Substitutions in an antibody Fv against a bacterial YdhG-like domain-containing protein

The surface that the binder covers on its target, a bacterial YdhG-like domain-containing protein, is formed mainly by helices and adjoining loops, with charged and hydrophobic side chains lying close together. All structures and binding effects described here are computed predictions, and none is an experimental measurement.

Target sequence: MQTIEDYIYGFEGDQQEVLLYFHDVLTSFPAVTPKIRYKIPFYYQNTWVCYLNPVKPDKIAICFLRGYEMSNEQGLLESKGRKQVLSAEFASVDEIPKKLMNEIINEALFLDETVPYKPKRNNEY

Starting Fv: VH: QVQLVESGGGVVKPGGSLRVSCVVSGFTRSFPRMHWVRQAPGKGLEWVSSILRFPDITNYAESVKGRFTISRDNAKNSLYLQMNSLRAEDTAVYYCARYYTGSTNPQALGPWGQGTLVTVSS VL: QAVVTQPPSVSGAPGQRVIISCTGSGSNFGAKIDVHWYQQLPGTAPKLLIYGNNKRPSGVPDRFSGSKSGTSASLAITGLQAEDEADYYCQSADFNGNLVFGGGTKLTVL

Co-folded model of the target and the binder:
Amino acid sequence: MQTIEDYIYGFEGDQQEVLLYFHDVLTSFPAVTPKIRYKIPFYYQNTWVCYLNPVKPDKIAICFLRGYEMSNEQGLLESKGRKQVLSAEFASVDEIPKKLMNEIINEALFLDETVPYKPKRNNEY
Amino acid sequence: QVQLVESGGGVVKPGGSLRVSCVVSGFTRSFPRMHWVRQAPGKGLEWVSSILRFPDITNYAESVKGRFTISRDNAKNSLYLQMNSLRAEDTAVYYCARYYTGSTNPQALGPWGQGTLVTVSS
Amino acid sequence: QAVVTQPPSVSGAPGQRVIISCTGSGSNFGAKIDVHWYQQLPGTAPKLLIYGNNKRPSGVPDRFSGSKSGTSASLAITGLQAEDEADYYCQSADFNGNLVFGGGTKLTVL
């Protein structure tokens, strides 16, 4: 995958449409920069905020790298056993609760803008 | 190569309505975020509205909010601007423009159409 | 709302360097929000000249350059030529992603 466009148009049907939806919403924020990392779309502002990941057989997840620092008051985000990442997954654009997802995306961007990220250092076990 | 052609401009009285259209051709593999930008005679550029691929995601300049509606028909590769309650200050050349796909930042515009003139006069 | 300001006009002789400034409000013209530039020849549609503060689309000569620092951006044109006589617009976005154009600068080539 060389570009975000190549990645997204490598999908068909509803998965492609969900990828296009989130890509369009995220890049509507002028400070957000998309980049392919680990062969999937990542979105950067001051740090890496979120990424889009396919979920078998037919869904796309939006995954928030600092998910545990977010309120999750909408109840849409799940850990799926991960320690920092929370995500929501959708099989179609019609399934996306667009107002609530916009609130979640705005919270993630505000967190990135206002609260410095301090990862635990692995070399201090 | 992407080409944009506007049509539907004309003369209309204040309080009237008009719909302008833009036909887009030459899409290959792009994210078709689209914009309307207007230019009053002898004046500068003013952004009017934008629409993402998904027609329920729209933005409007404050000066047109509640009066103008942007829409698209993806099957016809067409972009529309329905203009209601028209005022003299809405007189302008109306351009359609696509976001510039050579950038990771979709806030730049290109290519542009050649424009269609809307004249609001009594 | 966001306000983006350009001088109404600038002039220069052939071969000279001219600079067109673009100044915005701090909240809408911050370090993370890019500035783009357009050239509009008389009677024609605008053409993208500079994007992402300082990048040129294919086909734009390198005598056109852009820069941004804080709430200010500049378009520099070196080796001024008669065909550079046009209107020039800078464009940014507000924090909601709504686009904002400067008022435009008419460049006159002597």

Binder residues carry the prefix H: for the heavy chain or L: for the light chain, and target residues have no prefix. Numbering is sequential along each chain. Each mutant is made from, and compared with, the template, meaning the best design so far.

The first substitution, H:Leu52 to Tyr, replaces a CDR-H2 residue that rests against Asp24. It seems to hurt predicted binding, and the starting design remains the template. The tyrosine cannot be placed reliably, so contacts offer no explanation, although the ring may be too large for the site.

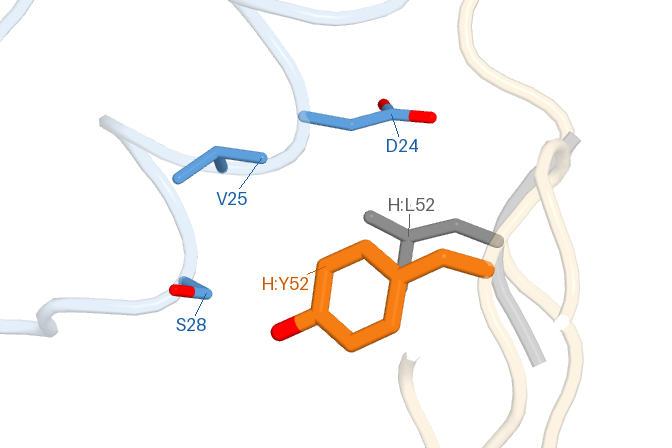
H:Leu52 to Tyr near Asp24, Val25 and Ser28, with the old side chain in gray, the new one in orange and target residues in blue. These views use one predicted model apiece and draw its polar contacts as dashes; the text follows the consensus of the predictions, so the two can differ.

H:Phe31 to Arg, in CDR-H1, removes a ring that contacts Glu5, Ile8, Tyr9, Leu20 and His23. Predicted affinity is improved, and this mutant becomes the template. The arginine forms a salt bridge with Glu17, H:Arg53 switches its own bridge from Glu17 to Asp24, and H:Tyr99 gains a hydrogen bond to Glu5. Pairing both Glu17 and Asp24 with positive charges probably outweighs the lost packing.

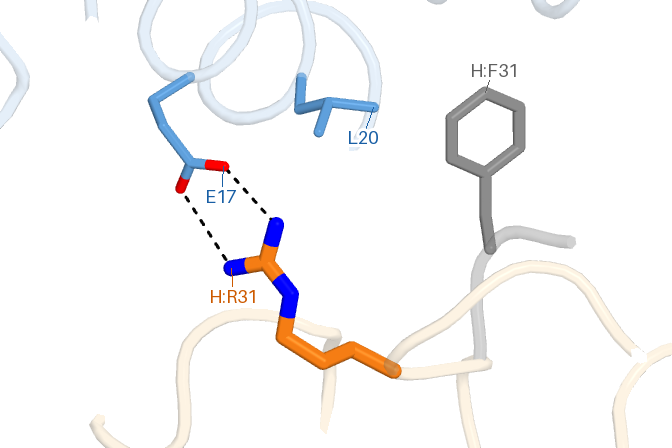
H:Phe31 to Arg beside Glu17 and Leu20, with the previous binder superposed on the new pose.

H:Gly102 to Glu alters a CDR-H3 position with no persistent target contact. Computed affinity is about maintained relative to the template, which keeps glycine. The glutamate finds no partner either and presumably faces solvent. Elsewhere, H:Arg33 trades a hydrogen bond with Thr27 for contact with Ser28.

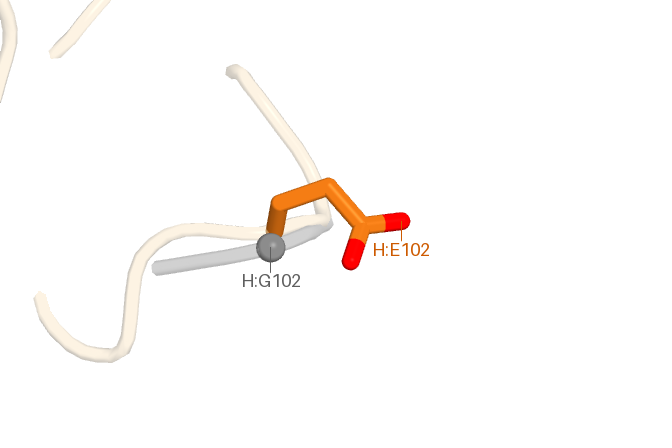
H:Gly102 to Glu, with no target residue near enough to be drawn.

H:Ile57 to Asn changes a CDR-H2 residue that lies against Tyr21. The prediction flags a possible affinity gain, and the substitution is carried forward. The asparagine only grazes Tyr21 and Val25, but Asp24 gains a salt bridge with H:Arg33 and a hydrogen bond with the backbone of H:Arg53. A small polar residue here may let the loops settle more closely around Asp24.

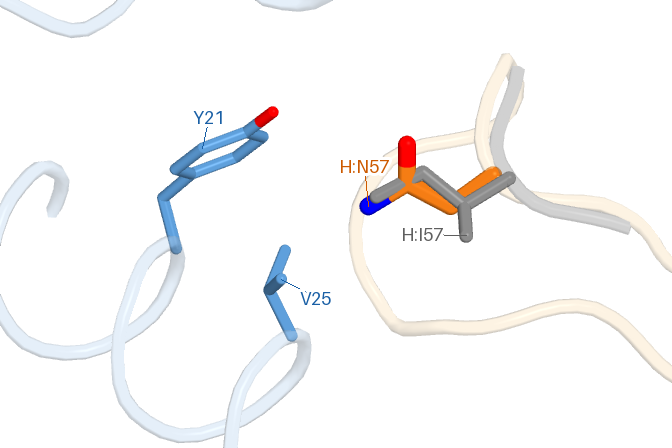
H:Ile57 to Asn, shown with Tyr21 and Val25.

L:Lys32 to Glu reverses the charge of a CDR-L1 residue that hydrogen-bonds to Asn46 and forms a salt bridge with Glu113. This appears to harm modelled binding, so lysine stays. The glutamate loses both interactions and merely brushes Ala31, probably because Glu113 repels it.

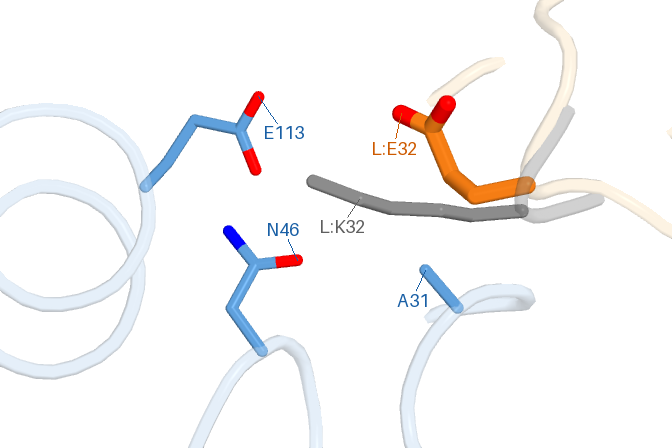
L:Lys32 to Glu, shown with Ala31, Asn46 and Glu113.

H:Phe54 to Ile replaces the CDR-H2 ring that sits among Glu17, Leu20, Tyr21 and Val93. Predicted affinity is greatly reduced, and the template stands. No dependable pose emerges for the isoleucine. The phenylalanine's contacts suggest that a shorter, branched side chain cannot cover this largely hydrophobic patch as a flat ring does.

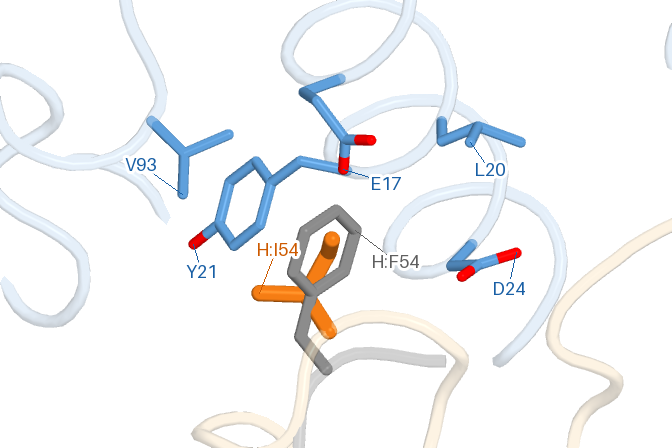
H:Phe54 to Ile, shown with Glu17, Leu20, Tyr21, Asp24 and Val93.

H:Thr104 to Glu affects a CDR-H3 residue in contact with Pro34. With the template as reference, expected affinity holds roughly level, and threonine is retained. The glutamate makes only glancing contact with Thr3, Ile4 and Pro34, which suggests that this position contributes little.

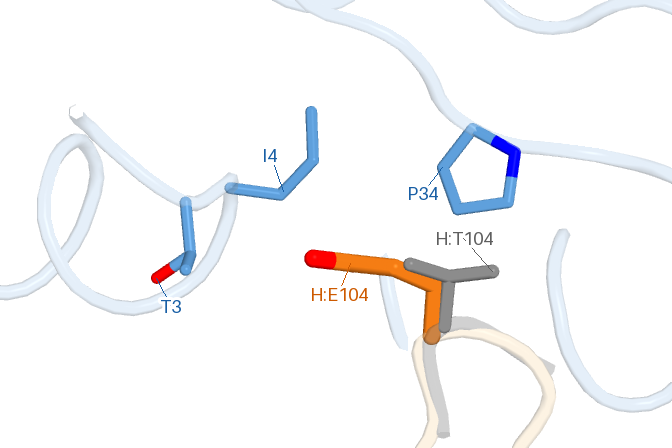
H:Thr104 to Glu near Thr3, Ile4 and Pro34.

L:Gly97 to Tyr adds a ring in CDR-L3, where the glycine lightly touches Ser28 and Pro30. A possible affinity loss is predicted, and the mutant is set aside. The tyrosine packs against Ser28 and Phe29, but the hydrogen bonds from H:Tyr99 to Glu5 and from L:Lys32 to Asn46 disappear. The added bulk may shift the Fv enough to disturb other contacts.

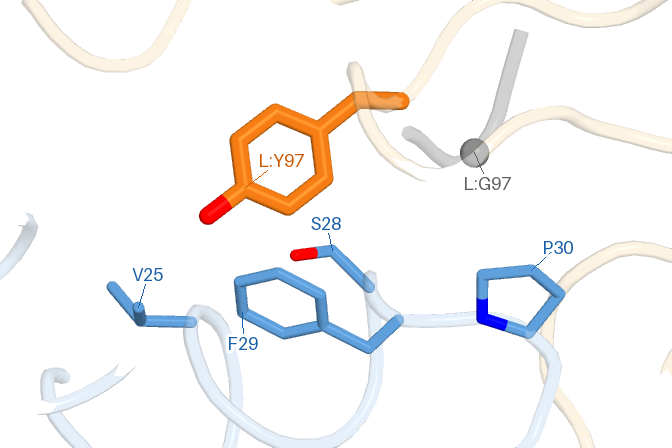
L:Gly97 to Tyr near Val25, Ser28, Phe29 and Pro30.

H:Arg31 to Phe returns the starting residue to a position now paired with Glu17. The reversion seems to weaken predicted binding, so arginine remains. The ring recovers its contacts with Glu5, Ile8, Tyr9, Leu20 and His23, but the Glu17 bridge goes, H:Arg53 loses its bridge to Asp24, and H:Tyr99 releases Glu5. This mirrors the forward substitution and supports the inference that charge pairing matters more here than packing.

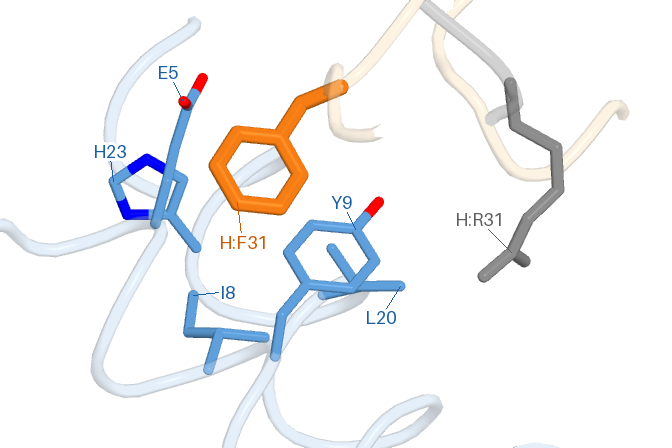
H:Arg31 to Phe beside Glu5, Ile8, Tyr9, Leu20 and His23, with the previous binder superposed on the new pose.

H:Tyr99 to Val shortens the CDR-H3 residue that hydrogen-bonds to Glu5. Computed affinity is improved, and the mutant becomes the template. Valine has no lasting target contact, but H:Arg33 now packs against Thr27 and bonds to its backbone, and H:Leu52 reaches Ser28, while H:Arg29 leaves Tyr9. The benefit is probably indirect, with the smaller residue allowing a closer fit around Thr27 and Ser28.

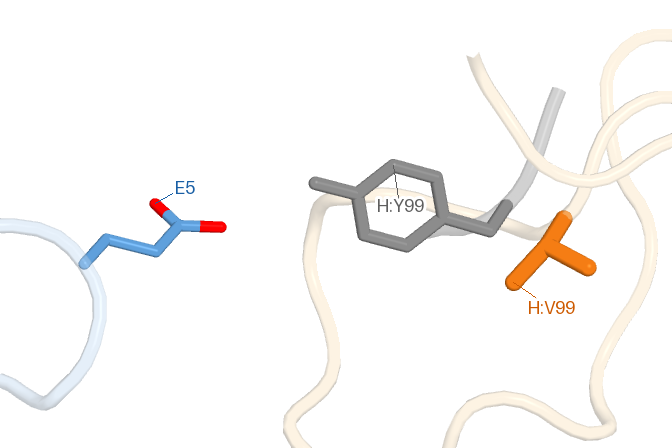
H:Tyr99 to Val, shown with Glu5.

H:Asn57 to Tyr enlarges the CDR-H2 residue that grazes Tyr21 and Val25. Predicted affinity decreases relative to the template, and asparagine is kept. The tyrosine contacts Val25 and Asn102 and hydrogen-bonds to the latter, while H:Arg53 stops packing against Asp24. As with isoleucine, a larger and more hydrophobic residue here may make its own contacts at the expense of those around Asp24.

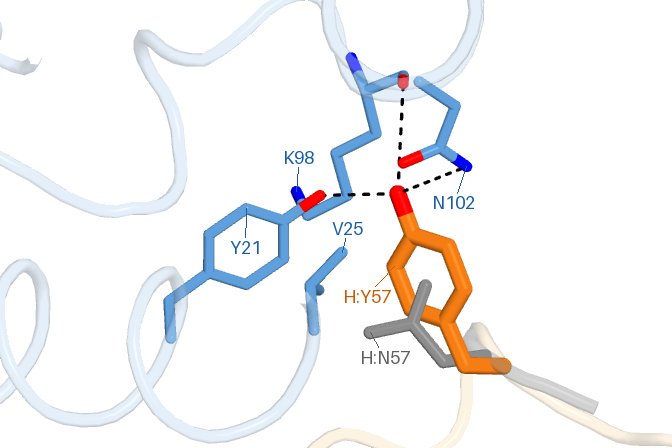
H:Asn57 to Tyr near Tyr21, Val25, Lys98 and Asn102.

H:Arg53 to Tyr replaces a CDR-H2 residue that lies against Leu20 and Asp24 and bonds to Asp24 through its own backbone. The computation flags a possible affinity loss, and the template is unchanged. The tyrosine scarcely reaches Glu17 and Asp24, and H:Arg33 loses its salt bridge and hydrogen bond with Asp24 and its packing against Thr27. The two arginines therefore seem to work together on this acidic surface.

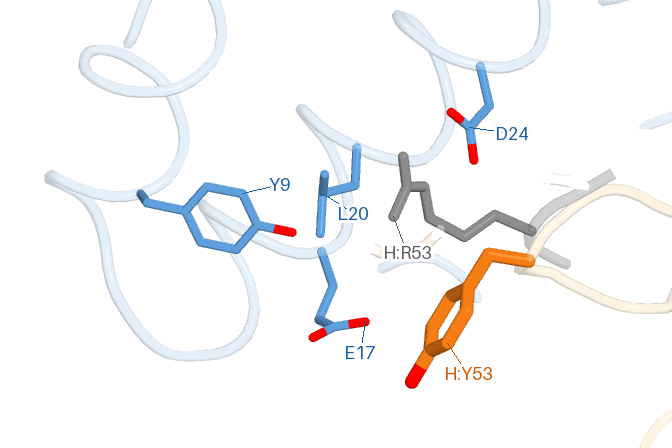
H:Arg53 to Tyr near Tyr9, Glu17, Leu20 and Asp24.

H:Asp56 to Tyr changes a CDR-H2 residue that packs against Lys98 and forms a salt bridge with it. This seems to help predicted binding and is carried forward. The tyrosine keeps the packing without the bridge, H:Leu52 gains contact with Val25, and L:Ala93 leaves Pro30. A ring lying along the lysine's aliphatic chain may be worth more than a surface ion pair, which must compete with water.

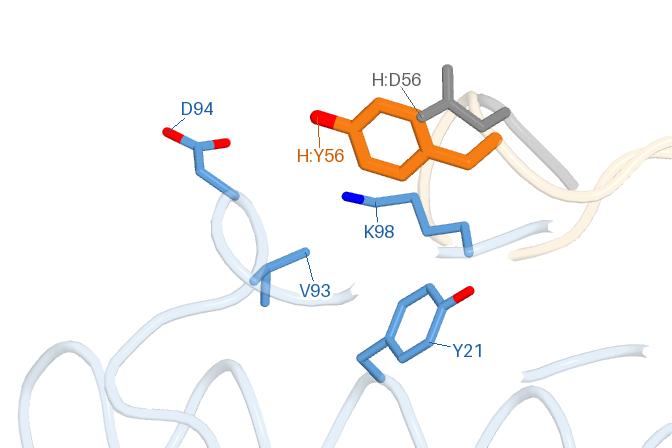
H:Asp56 to Tyr, shown with Tyr21, Val93, Asp94 and Lys98.

L:Lys32 to Arg alters the CDR-L1 residue that now contacts Ala31 and hydrogen-bonds to the backbone of Gln45. Modelled affinity is essentially unchanged, and lysine is retained. The arginine keeps the Ala31 contact and exchanges the hydrogen bond for a salt bridge with Glu113. Given the glutamate result, charge probably matters more here than shape.

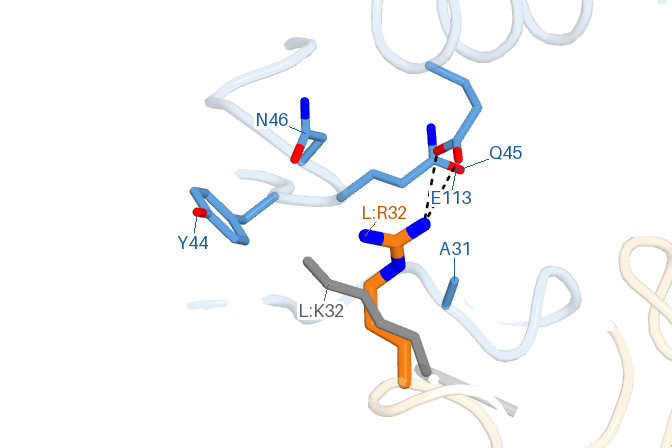
L:Lys32 to Arg, shown with Ala31, Tyr44, Gln45, Asn46 and Glu113.

L:Ile33 to Thr replaces a CDR-L1 residue resting on Pro30. Predicted affinity is about maintained, and the template stays as it is. The threonine makes no stable target contact, so the isoleucine's packing appears to add little.

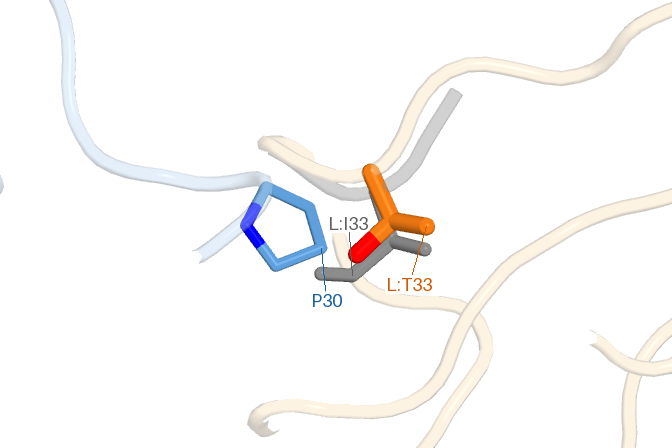
L:Ile33 to Thr near Pro30.

The best design overall combines H:Phe31 to Arg, H:Asp56 to Tyr, H:Ile57 to Asn and H:Tyr99 to Val with an unchanged light chain. It is predicted to bind far better than the starting Fv, and its interface is modelled with confidence.

Final Fv: VH: QVQLVESGGGVVKPGGSLRVSCVVSGFTRSRPRMHWVRQAPGKGLEWVSSILRFPYNTNYAESVKGRFTISRDNAKNSLYLQMNSLRAEDTAVYYCARVYTGSTNPQALGPWGQGTLVTVSS VL: QAVVTQPPSVSGAPGQRVIISCTGSGSNFGAKIDVHWYQQLPGTAPKLLIYGNNKRPSGVPDRFSGSKSGTSASLAITGLQAEDEADYYCQSADFNGNLVFGGGTKLTVL

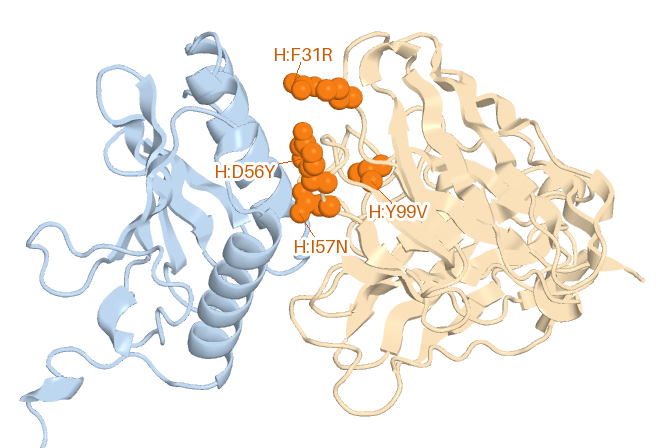
The whole final complex, with the target in pale blue, the binder in pale orange and side chains that differ from the start as orange spheres.

The predictions favor a binder that meets the target's acidic helix face with arginines: H:Arg31 at Glu17, and H:Arg33 and H:Arg53 at Asp24. Beside them, they favor an aromatic ring at H:Phe54 over Leu20, Tyr21 and Val93, a modest aliphatic residue at H:Leu52, and H:Tyr56 against Lys98. Compact residues are preferred at H:Val99 and at H:Asn57, which hydrogen-bonds to Tyr21 and Asn102 in the final model. On the light chain, either lysine or arginine suits L:32 near Glu113, while H:102, H:104 and L:33 tolerate the substitutions tried.

The predictions disfavor isoleucine at H:54 most strongly, along with glutamate at L:32, phenylalanine at H:31, and tyrosine at H:52, H:53, H:57 or L:97. Extra packing appears not to be worth having on this target when it disturbs the surrounding polar interactions, especially those at Glu17 and Asp24.